# Mutations in a minibinder designed against a bacterial NosD beta helix protein

Target, a periplasmic copper-binding protein NosD beta helix domain-containing protein: MNLLRNSVDNQADGIHLDDVTCPGGSASCVVNGNASHHNFSLPIPCHGITLNGTTGYTLTRNVTFNNGENGFENAGIYLVNGATGNTITNNDSSNNLGFGIAASGIGTSGNNIVNNVALFNTSIPGVYADLGEVSGAGPNTWNDNNTCQTETGTVPPGVCNPGEG

Starting binder, 85 residues: STIREDKGEFVEDLADAFDEIEPDTEEGKEELRERIQEVLRNAYEKISKHSFPSEEEREELLEKFRKMVLNFLEAYGVDIDIDLN

A model of the two together, with the target as the first chain:
Amino acid sequence: MNLLRNSVDNQADGIHLDDVTCPGGSASCVVNGNASHHNFSLPIPCHGITLNGTTGYTLTRNVTFNNGENGFENAGIYLVNGATGNTITNNDSSNNLGFGIAASGIGTSGNNIVNNVALFNTSIPGVYADLGEVSGAGPNTWNDNNTCQTETGTVPPGVCNPGEG
Amino acid sequence: STIREDKGEFVEDLADAFDEIEPDTEEGKEELRERIQEVLRNAYEKISKHSFPSEEEREELLEKFRKMVLNFLEAYGVDIDIDLN
Repeated sequence: MNLLRNSVDNQADGIHLDDVTCPGGSASCVVNGNASHHNFSLPIPCHGITLNGTTGYTLTRNVTFNNGENGFENAGIYLVNGATGNTITNNDSSNNLGFGIAASGIGTSGNNIVNNVALFNTSIPGVYADLGEVSGAGPNTWNDNNTCQTETGTVPPGVCNPGEG
Repeated sequence: STIREDKGEFVEDLADAFDEIEPDTEEGKEELRERIQEVLRNAYEKISKHSFPSEEEREELLEKFRKMVLNFLEAYGVDIDIDLN
């Protein structure tokens, strides 16, 4: 399924892909050029784009910003519940109250997170970060081409550069 | 306004510029260039009204705004010159 150039705001949760698998060997499963912002929910976390058990999707040119409420595990882009084999590239996930881009939970692994901008995120320094790999997620690939200031959990140290981002 | 609100407005204004303006023509590219420079000027002005512990910390924030503009240009494949200062 392709999601192209959608704008989502003021929702209890943003764009959500649940238990979808891209047919094998395809780069045709794309979430591209979407804006998801100002989404918020109480008393649960709220995300800009969620990959929940999603396999083999490419997220690119998405802008996820200003999502979430203080104190929750919110994210601009959130991979969870065994999401695997996804590529997150050339997105901007910034100023979210929580993570910029996060992978969470056992089985959320084999994803490639590269060439993104994740800045100005986190409502609780040290708990949330621009990039996070938490709650037993991993291994995922977080190369040093992401522009970010902070990382947490099992994101390899040094992926983000505090002086750059 | 708070710094967080100013950051959020900057991200939103930048995202709106790329959604509203098609840079397929030279006129569209020039329109986008002007809008991005306006977004930057507005952000610089708003940030100038905040107190920072040092000029270095203010400049670090402004540099993040600049890097975000460059990321949007790269992601959208737009080749235009932006005055980032």

The site comprised target strand residues, including Val63, Phe65, Asp92, Val117 and Leu119, and loop residues, including His38, Arg61, Asn66, Phe120, Thr147 and Gln149. The binder faced it with helices 1 and 3. All structures and mutational effects described here were computed, not measured. Each design was compared with the parent sequence, the best found up to that point.

## Design 1: A15Q/M68Q

A15Q/M68Q was predicted to be harmful. In the parent sequence, binder Ala15 (helix 1) rested against target Phe65, and binder Met68 (helix 3) against target Asp92, Leu119 and Phe120. Polar amides may have suited these largely nonpolar contacts poorly, but the variant could not be placed reliably and was dropped.

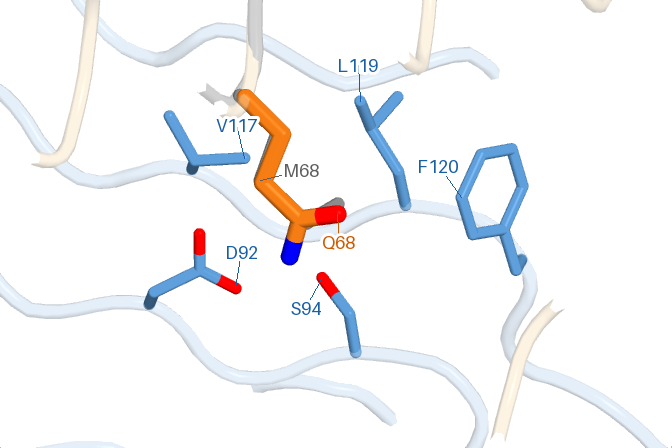
M68Q, overlaid on the parent pose near target Asp92, Leu119 and Phe120, with the old side chain gray, the new one orange and target residues blue. Only one of the repeated predictions is pictured each time, with dashes for its possible hydrogen bonds; a bond that most other predictions lack is treated as absent in the text.

## Design 2: K67I/M68V

K67I/M68V was expected to hurt binding and was not kept. Binder Lys67, on helix 3, had touched target Thr147, beside the contacts of binder Met68. Valine may have been too short to reach target Leu119 and Phe120, although no dependable complex emerged to test this.

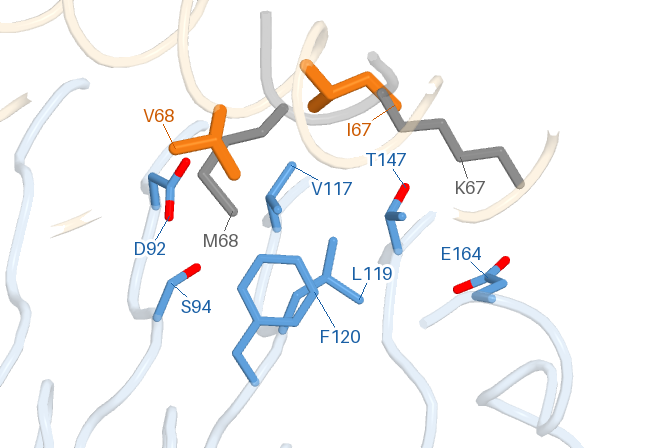
K67I/M68V near target Val117, Leu119, Phe120 and Thr147.

## Design 3: G8H/K67N

The G8H/K67N pair was predicted to be damaging and was discarded. The backbone of binder Gly8, in helix 1, had hydrogen-bonded to target Asn66, a close approach that histidine might obstruct. Asparagine also shortened the binder side chain facing target Thr147. The binding mode was unresolved, leaving both explanations open.

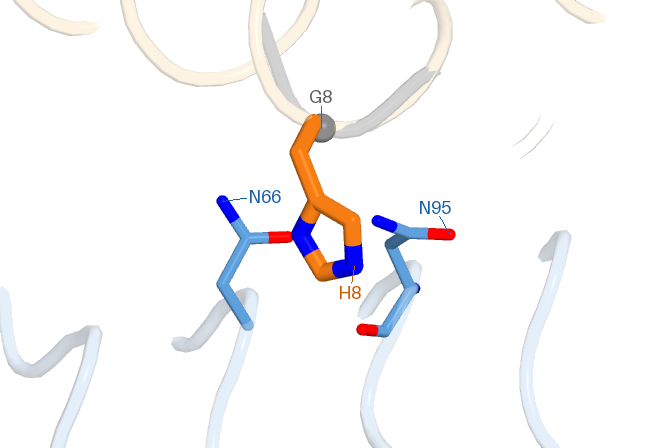
G8H, overlaid on the parent pose near target Asn66 and Asn95.

## Design 4: E22D/F72L

E22D/F72L was predicted to be harmful, so the parent sequence stood. Binder Glu22, in a loop, had only grazed target Arg5, whereas binder Phe72, on helix 3, lay against target Val63 and Asp92. Losing the aromatic ring seemed the likelier cause, though the variant's placement was uncertain.

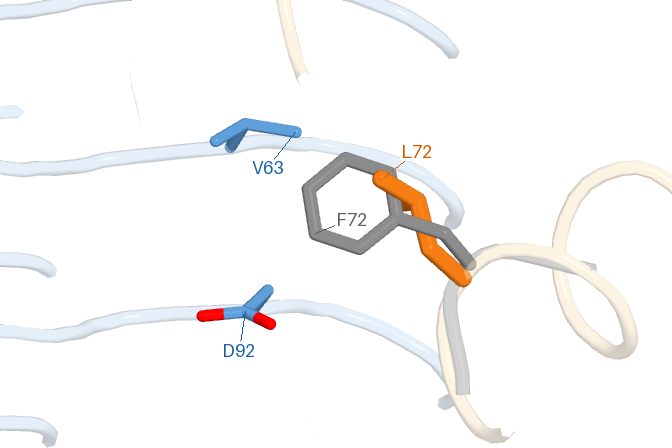
F72L, overlaid on the parent pose near target Val63 and Asp92.

## Design 5: E60N/A75I

E60N/A75I was predicted to be highly advantageous and became the parent sequence. Both positions lay in helix 3, where binder residue 60 made no persistent target contact before or after. Binder Ala75 had offered a backbone hydrogen bond to target Arg61; Ile75 instead nestled against target Arg61, Val63, Asn91 and Asp92. The larger, branched side chain plausibly filled unused space, although it was not tested alone.

Elsewhere, binder Glu12 shifted from target Phe65 to His38, binder Met68 gained contact with target Ser94, and binder Arg4 lost its hydrogen bonds to target Asn95.

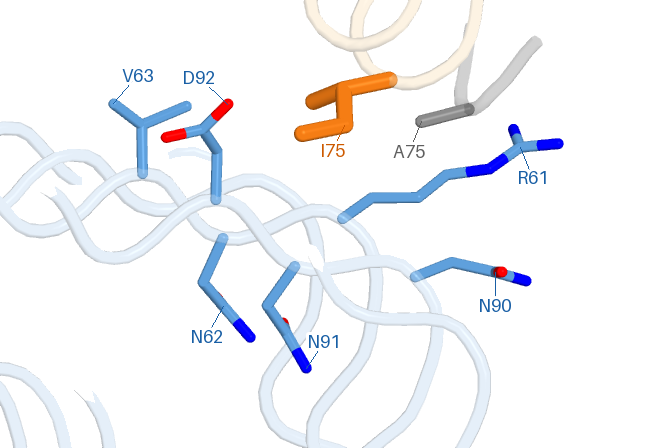
A75I near target Arg61, Val63, Asn91 and Asp92.

## Design 6: E12N/I75L

E12N/I75L was expected to hurt considerably and was rejected. In helix 1, binder Asn12 hydrogen-bonded to target Asn66, replacing the contact of Glu12 with target His38. Binder Leu75 retained target Arg61 and Asp92 but lost Val63 and Asn91, and the binder shifted. Leucine branches farther from the backbone than isoleucine, which may have spoiled the fit.

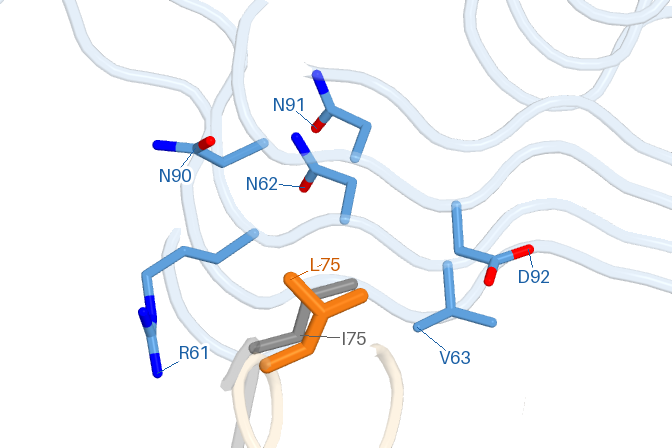
I75L near target Arg61, Val63, Asn91 and Asp92.

## Design 7: R4W/I75L

R4W/I75L was predicted to be very damaging and was set aside. Binder Arg4, in helix 1, had skimmed the target loops around Asn95 and Phe120; Trp4 settled on target Thr122. Binder Leu75 kept only target Arg61, through side-chain contact and a backbone hydrogen bond. The repeated loss of target Val63 and Asn91 suggested that shape mattered at binder position 75, beyond hydrophobicity.

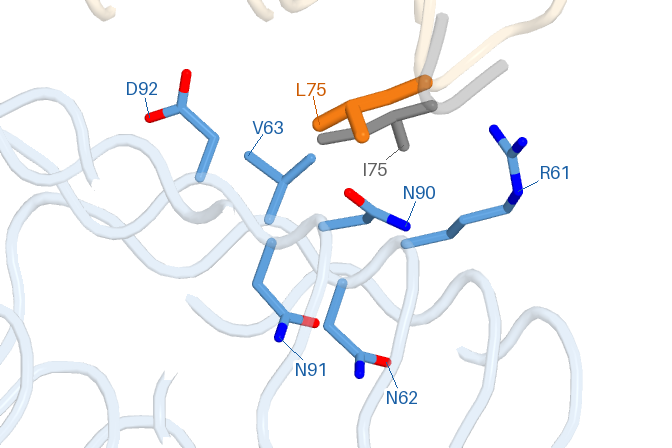
I75L beside target Arg61, Asn62, Val63 and Asp92.

## Design 8: E12D/K67I

E12D/K67I was predicted to be helpful, and both mutations were carried forward. Binder Glu12 had leaned on target His38, whereas the shorter Asp12 hydrogen-bonded to target His38 and Asn66. Binder Lys67 by now scarcely reached target Thr147, while Ile67 lay against both Thr147 and Val117, a reasonable match for their methyl groups. Either mutation could have supplied the gain. K67I had also appeared in design 2, but with Val68 and in a different parent sequence.

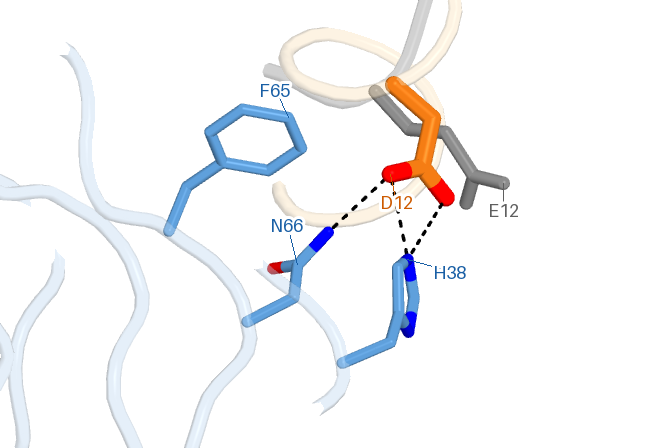
E12D near target His38, Phe65 and Asn66.

## Design 9: D12T/L61R

D12T/L61R was predicted to be severely harmful and was not retained. Threonine removed the binder carboxylate that had bonded to target His38 and Asn66. Arginine put a charge where binder Leu61, on helix 3, had met the ring of target Phe120. Either could have been costly, and no reliable arrangement was obtained.

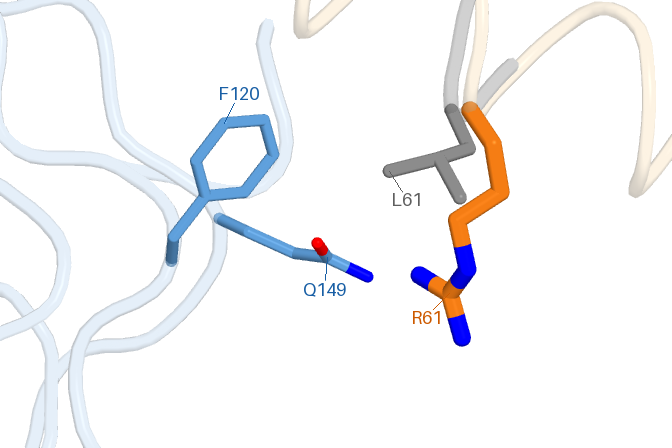
L61R, overlaid on the parent pose near target Phe120 and Gln149.

## Design 10: M68L/I75F

M68L/I75F was expected to hurt greatly and was abandoned. Binder Met68 had covered target Ser94, Leu119 and Phe120, and binder Ile75 had fitted between target Arg61 and Asp92. Both replacements were hydrophobic, so shape was a possible cause, particularly the bulky ring at binder position 75. The complex was too uncertain to confirm this.

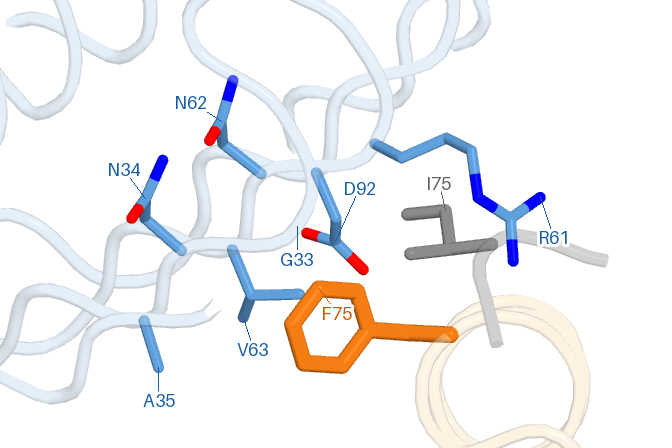
I75F near target Arg61, Val63 and Asp92.

## Design 11: F65W/F72L

F65W/F72L was predicted to be strongly damaging, leaving the parent sequence unchanged. On helix 3, binder Phe65 had contacted target Phe120, but Trp65 found no stable partner. Binder Leu72 kept target Val63 and lost Asp92. The binder moved, breaking the bond from its Gly8 to target Asn66 and bringing its Asp19 near the like-charged target Asp9. Enlarging one side chain while shrinking the other may have unseated helix 3.

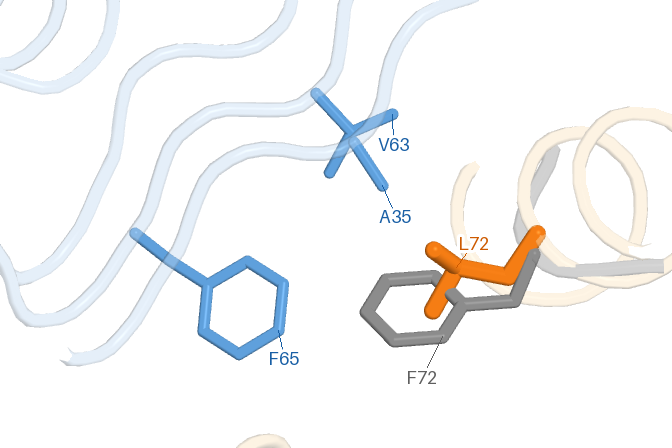
F72L near target Ala35, Val63 and Phe65, with the parent binder overlaid on the new pose.

## Design 12: V11L/A15H

V11L/A15H was predicted to be harmless but offered no clear gain and was not adopted. Both helix 1 positions of the binder stayed against target Phe65, and binder Leu11 additionally reached target Ser94 and Asn95. This edge of the interface apparently had room for larger side chains without rewarding them.

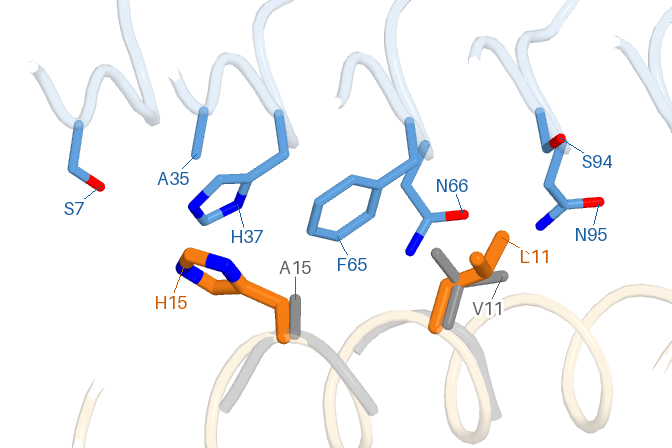
V11L/A15H near target Phe65, Ser94 and Asn95.

## Design 13: A15G/K64Q

A15G/K64Q was predicted to be very harmful and was dropped. Glycine removed the binder methyl group facing target Phe65 and may have loosened helix 1. Binder Lys64, on helix 3, had stretched across target Leu119, Phe120 and Gln149, and glutamine offered a shorter, uncharged chain. No trustworthy pose was available to distinguish these effects.

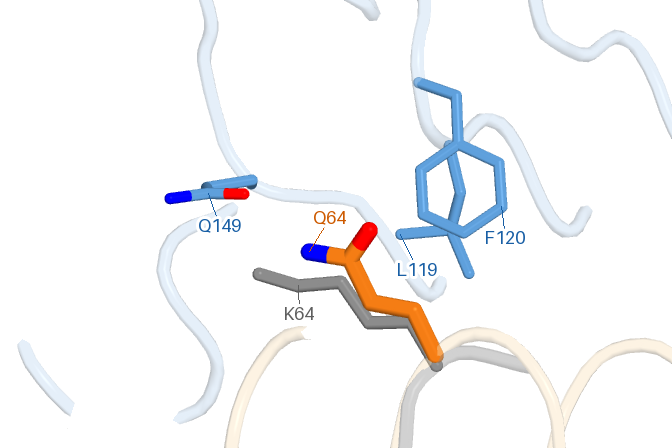
K64Q, overlaid on the parent pose near target Leu119, Phe120 and Gln149.

## Design 14: M68I/F72W

M68I/F72W was expected to help and became the new parent sequence. Binder Ile68 preserved the contacts of methionine with target Leu119 and Phe120 while giving up Ser94. Binder Trp72 kept those of phenylalanine with target Val63 and Asp92, extended to target Phe65 and hydrogen-bonded to Asp92. An indole, with its broad face and NH donor, plausibly suited this mixed surface, although the two mutations were not separated.

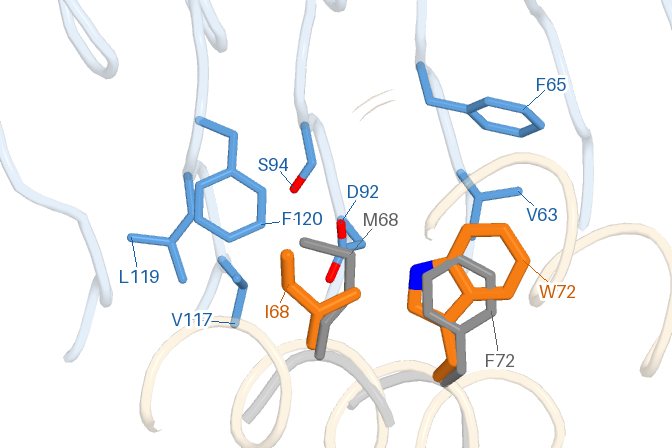
M68I/F72W near target Val63, Phe65, Asp92, Leu119 and Phe120.

## Design 15: E63R/Y76R

E63R/Y76R, both in helix 3, was predicted to be damaging and was not kept. Binder residue 63 had no lasting target contact in either form. Binder Tyr76 had brushed target Val63, whereas Arg76 hydrogen-bonded to the backbone of target Gly33. These contacts did not explain the decline.

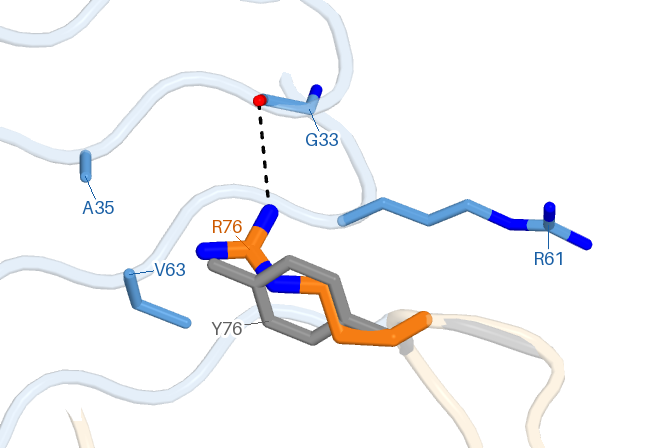
Y76R near target Gly33, Arg61 and Val63.

## Design 16: R4K/K64V

R4K/K64V was expected to hurt substantially and was discarded. The first mutation conserved the charge of a binder residue that only skirted the target. The second replaced the long binder side chain spanning target Leu119, Phe120 and Gln149. The variant could not be positioned with confidence, but together with design 13 it suggested a need for lysine's reach or charge.

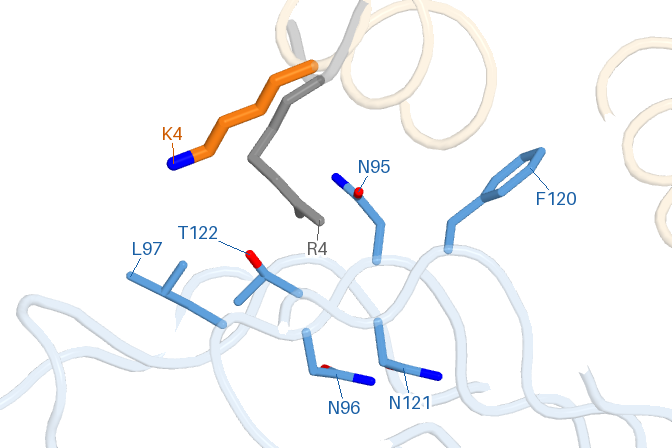
R4K, overlaid on the parent pose near target Asn95, Phe120 and Thr122.

## Design 17: D12E/F65M

D12E/F65M was predicted to be tolerated, with little net change, and the parent sequence was retained. Binder Glu12 touched target His38 but lacked the hydrogen bonds of Asp12. Binder Met65 maintained the contact of phenylalanine with target Phe120, and binder Arg4 gained one with target Leu97. The hydrogen bonds therefore seemed dispensable, unless other changes compensated.

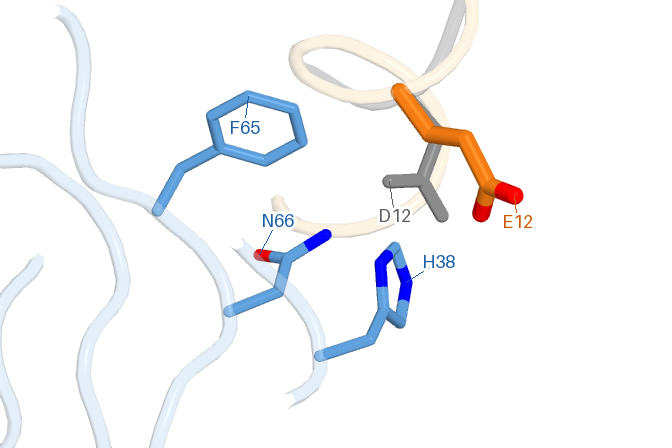
D12E near target His38, Phe65 and Asn66.

## Final design and interface preferences

The best overall was design 14, which carried E12D/E60N/K67I/M68I/F72W/A75I. It was predicted to be a large improvement over the starting binder, with a confidently modelled interface.

Final sequence: STIREDKGEFVDDLADAFDEIEPDTEEGKEELRERIQEVLRNAYEKISKHSFPSEEERENLLEKFRIIVLNWLEIYGVDIDIDLN

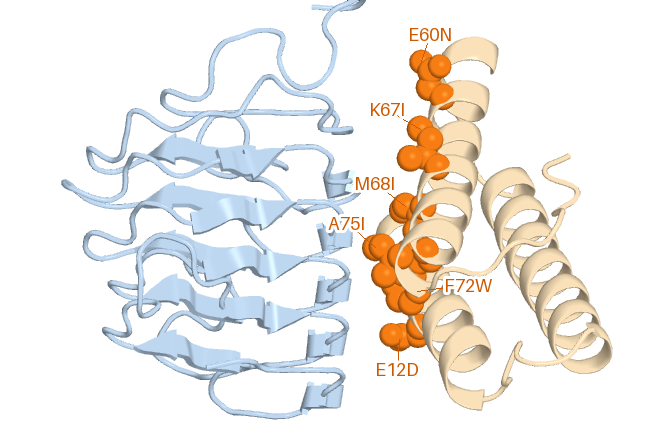
The final complex, with the target pale blue, the binder pale orange and side chains differing from the start shown as orange spheres.

The predictions favored a largely nonpolar helix 3 face, although paired mutations left individual preferences as inferences. Binder position 75 favored isoleucine against target Arg61, Val63, Asn91 and Asp92. Position 72 favored a large aromatic, best tryptophan, covering target Val63 and Phe65 and bonding to Asp92, as binder Asn71 also did. Binder Ile67 suited target Val117 and Thr147. Target Leu119 and Phe120 were best served by a cluster of binder Leu61, Lys64, phenylalanine or methionine at 65, and isoleucine or methionine at 68.

On binder helix 1, the predictions favored Gly8 beside target Asn66 and either acidic residue at 12 beside target His38, while positions 11 and 15 allowed some extra bulk against target Phe65.

The predictions disfavored binder variants with leucine or phenylalanine at 75, leucine at 72, tryptophan at 65, shorter uncharged residues at 64, arginine at 61, or glutamine, valine or leucine at 68. Side-chain fit appeared to matter more than simply adding hydrophobicity or hydrogen bonds.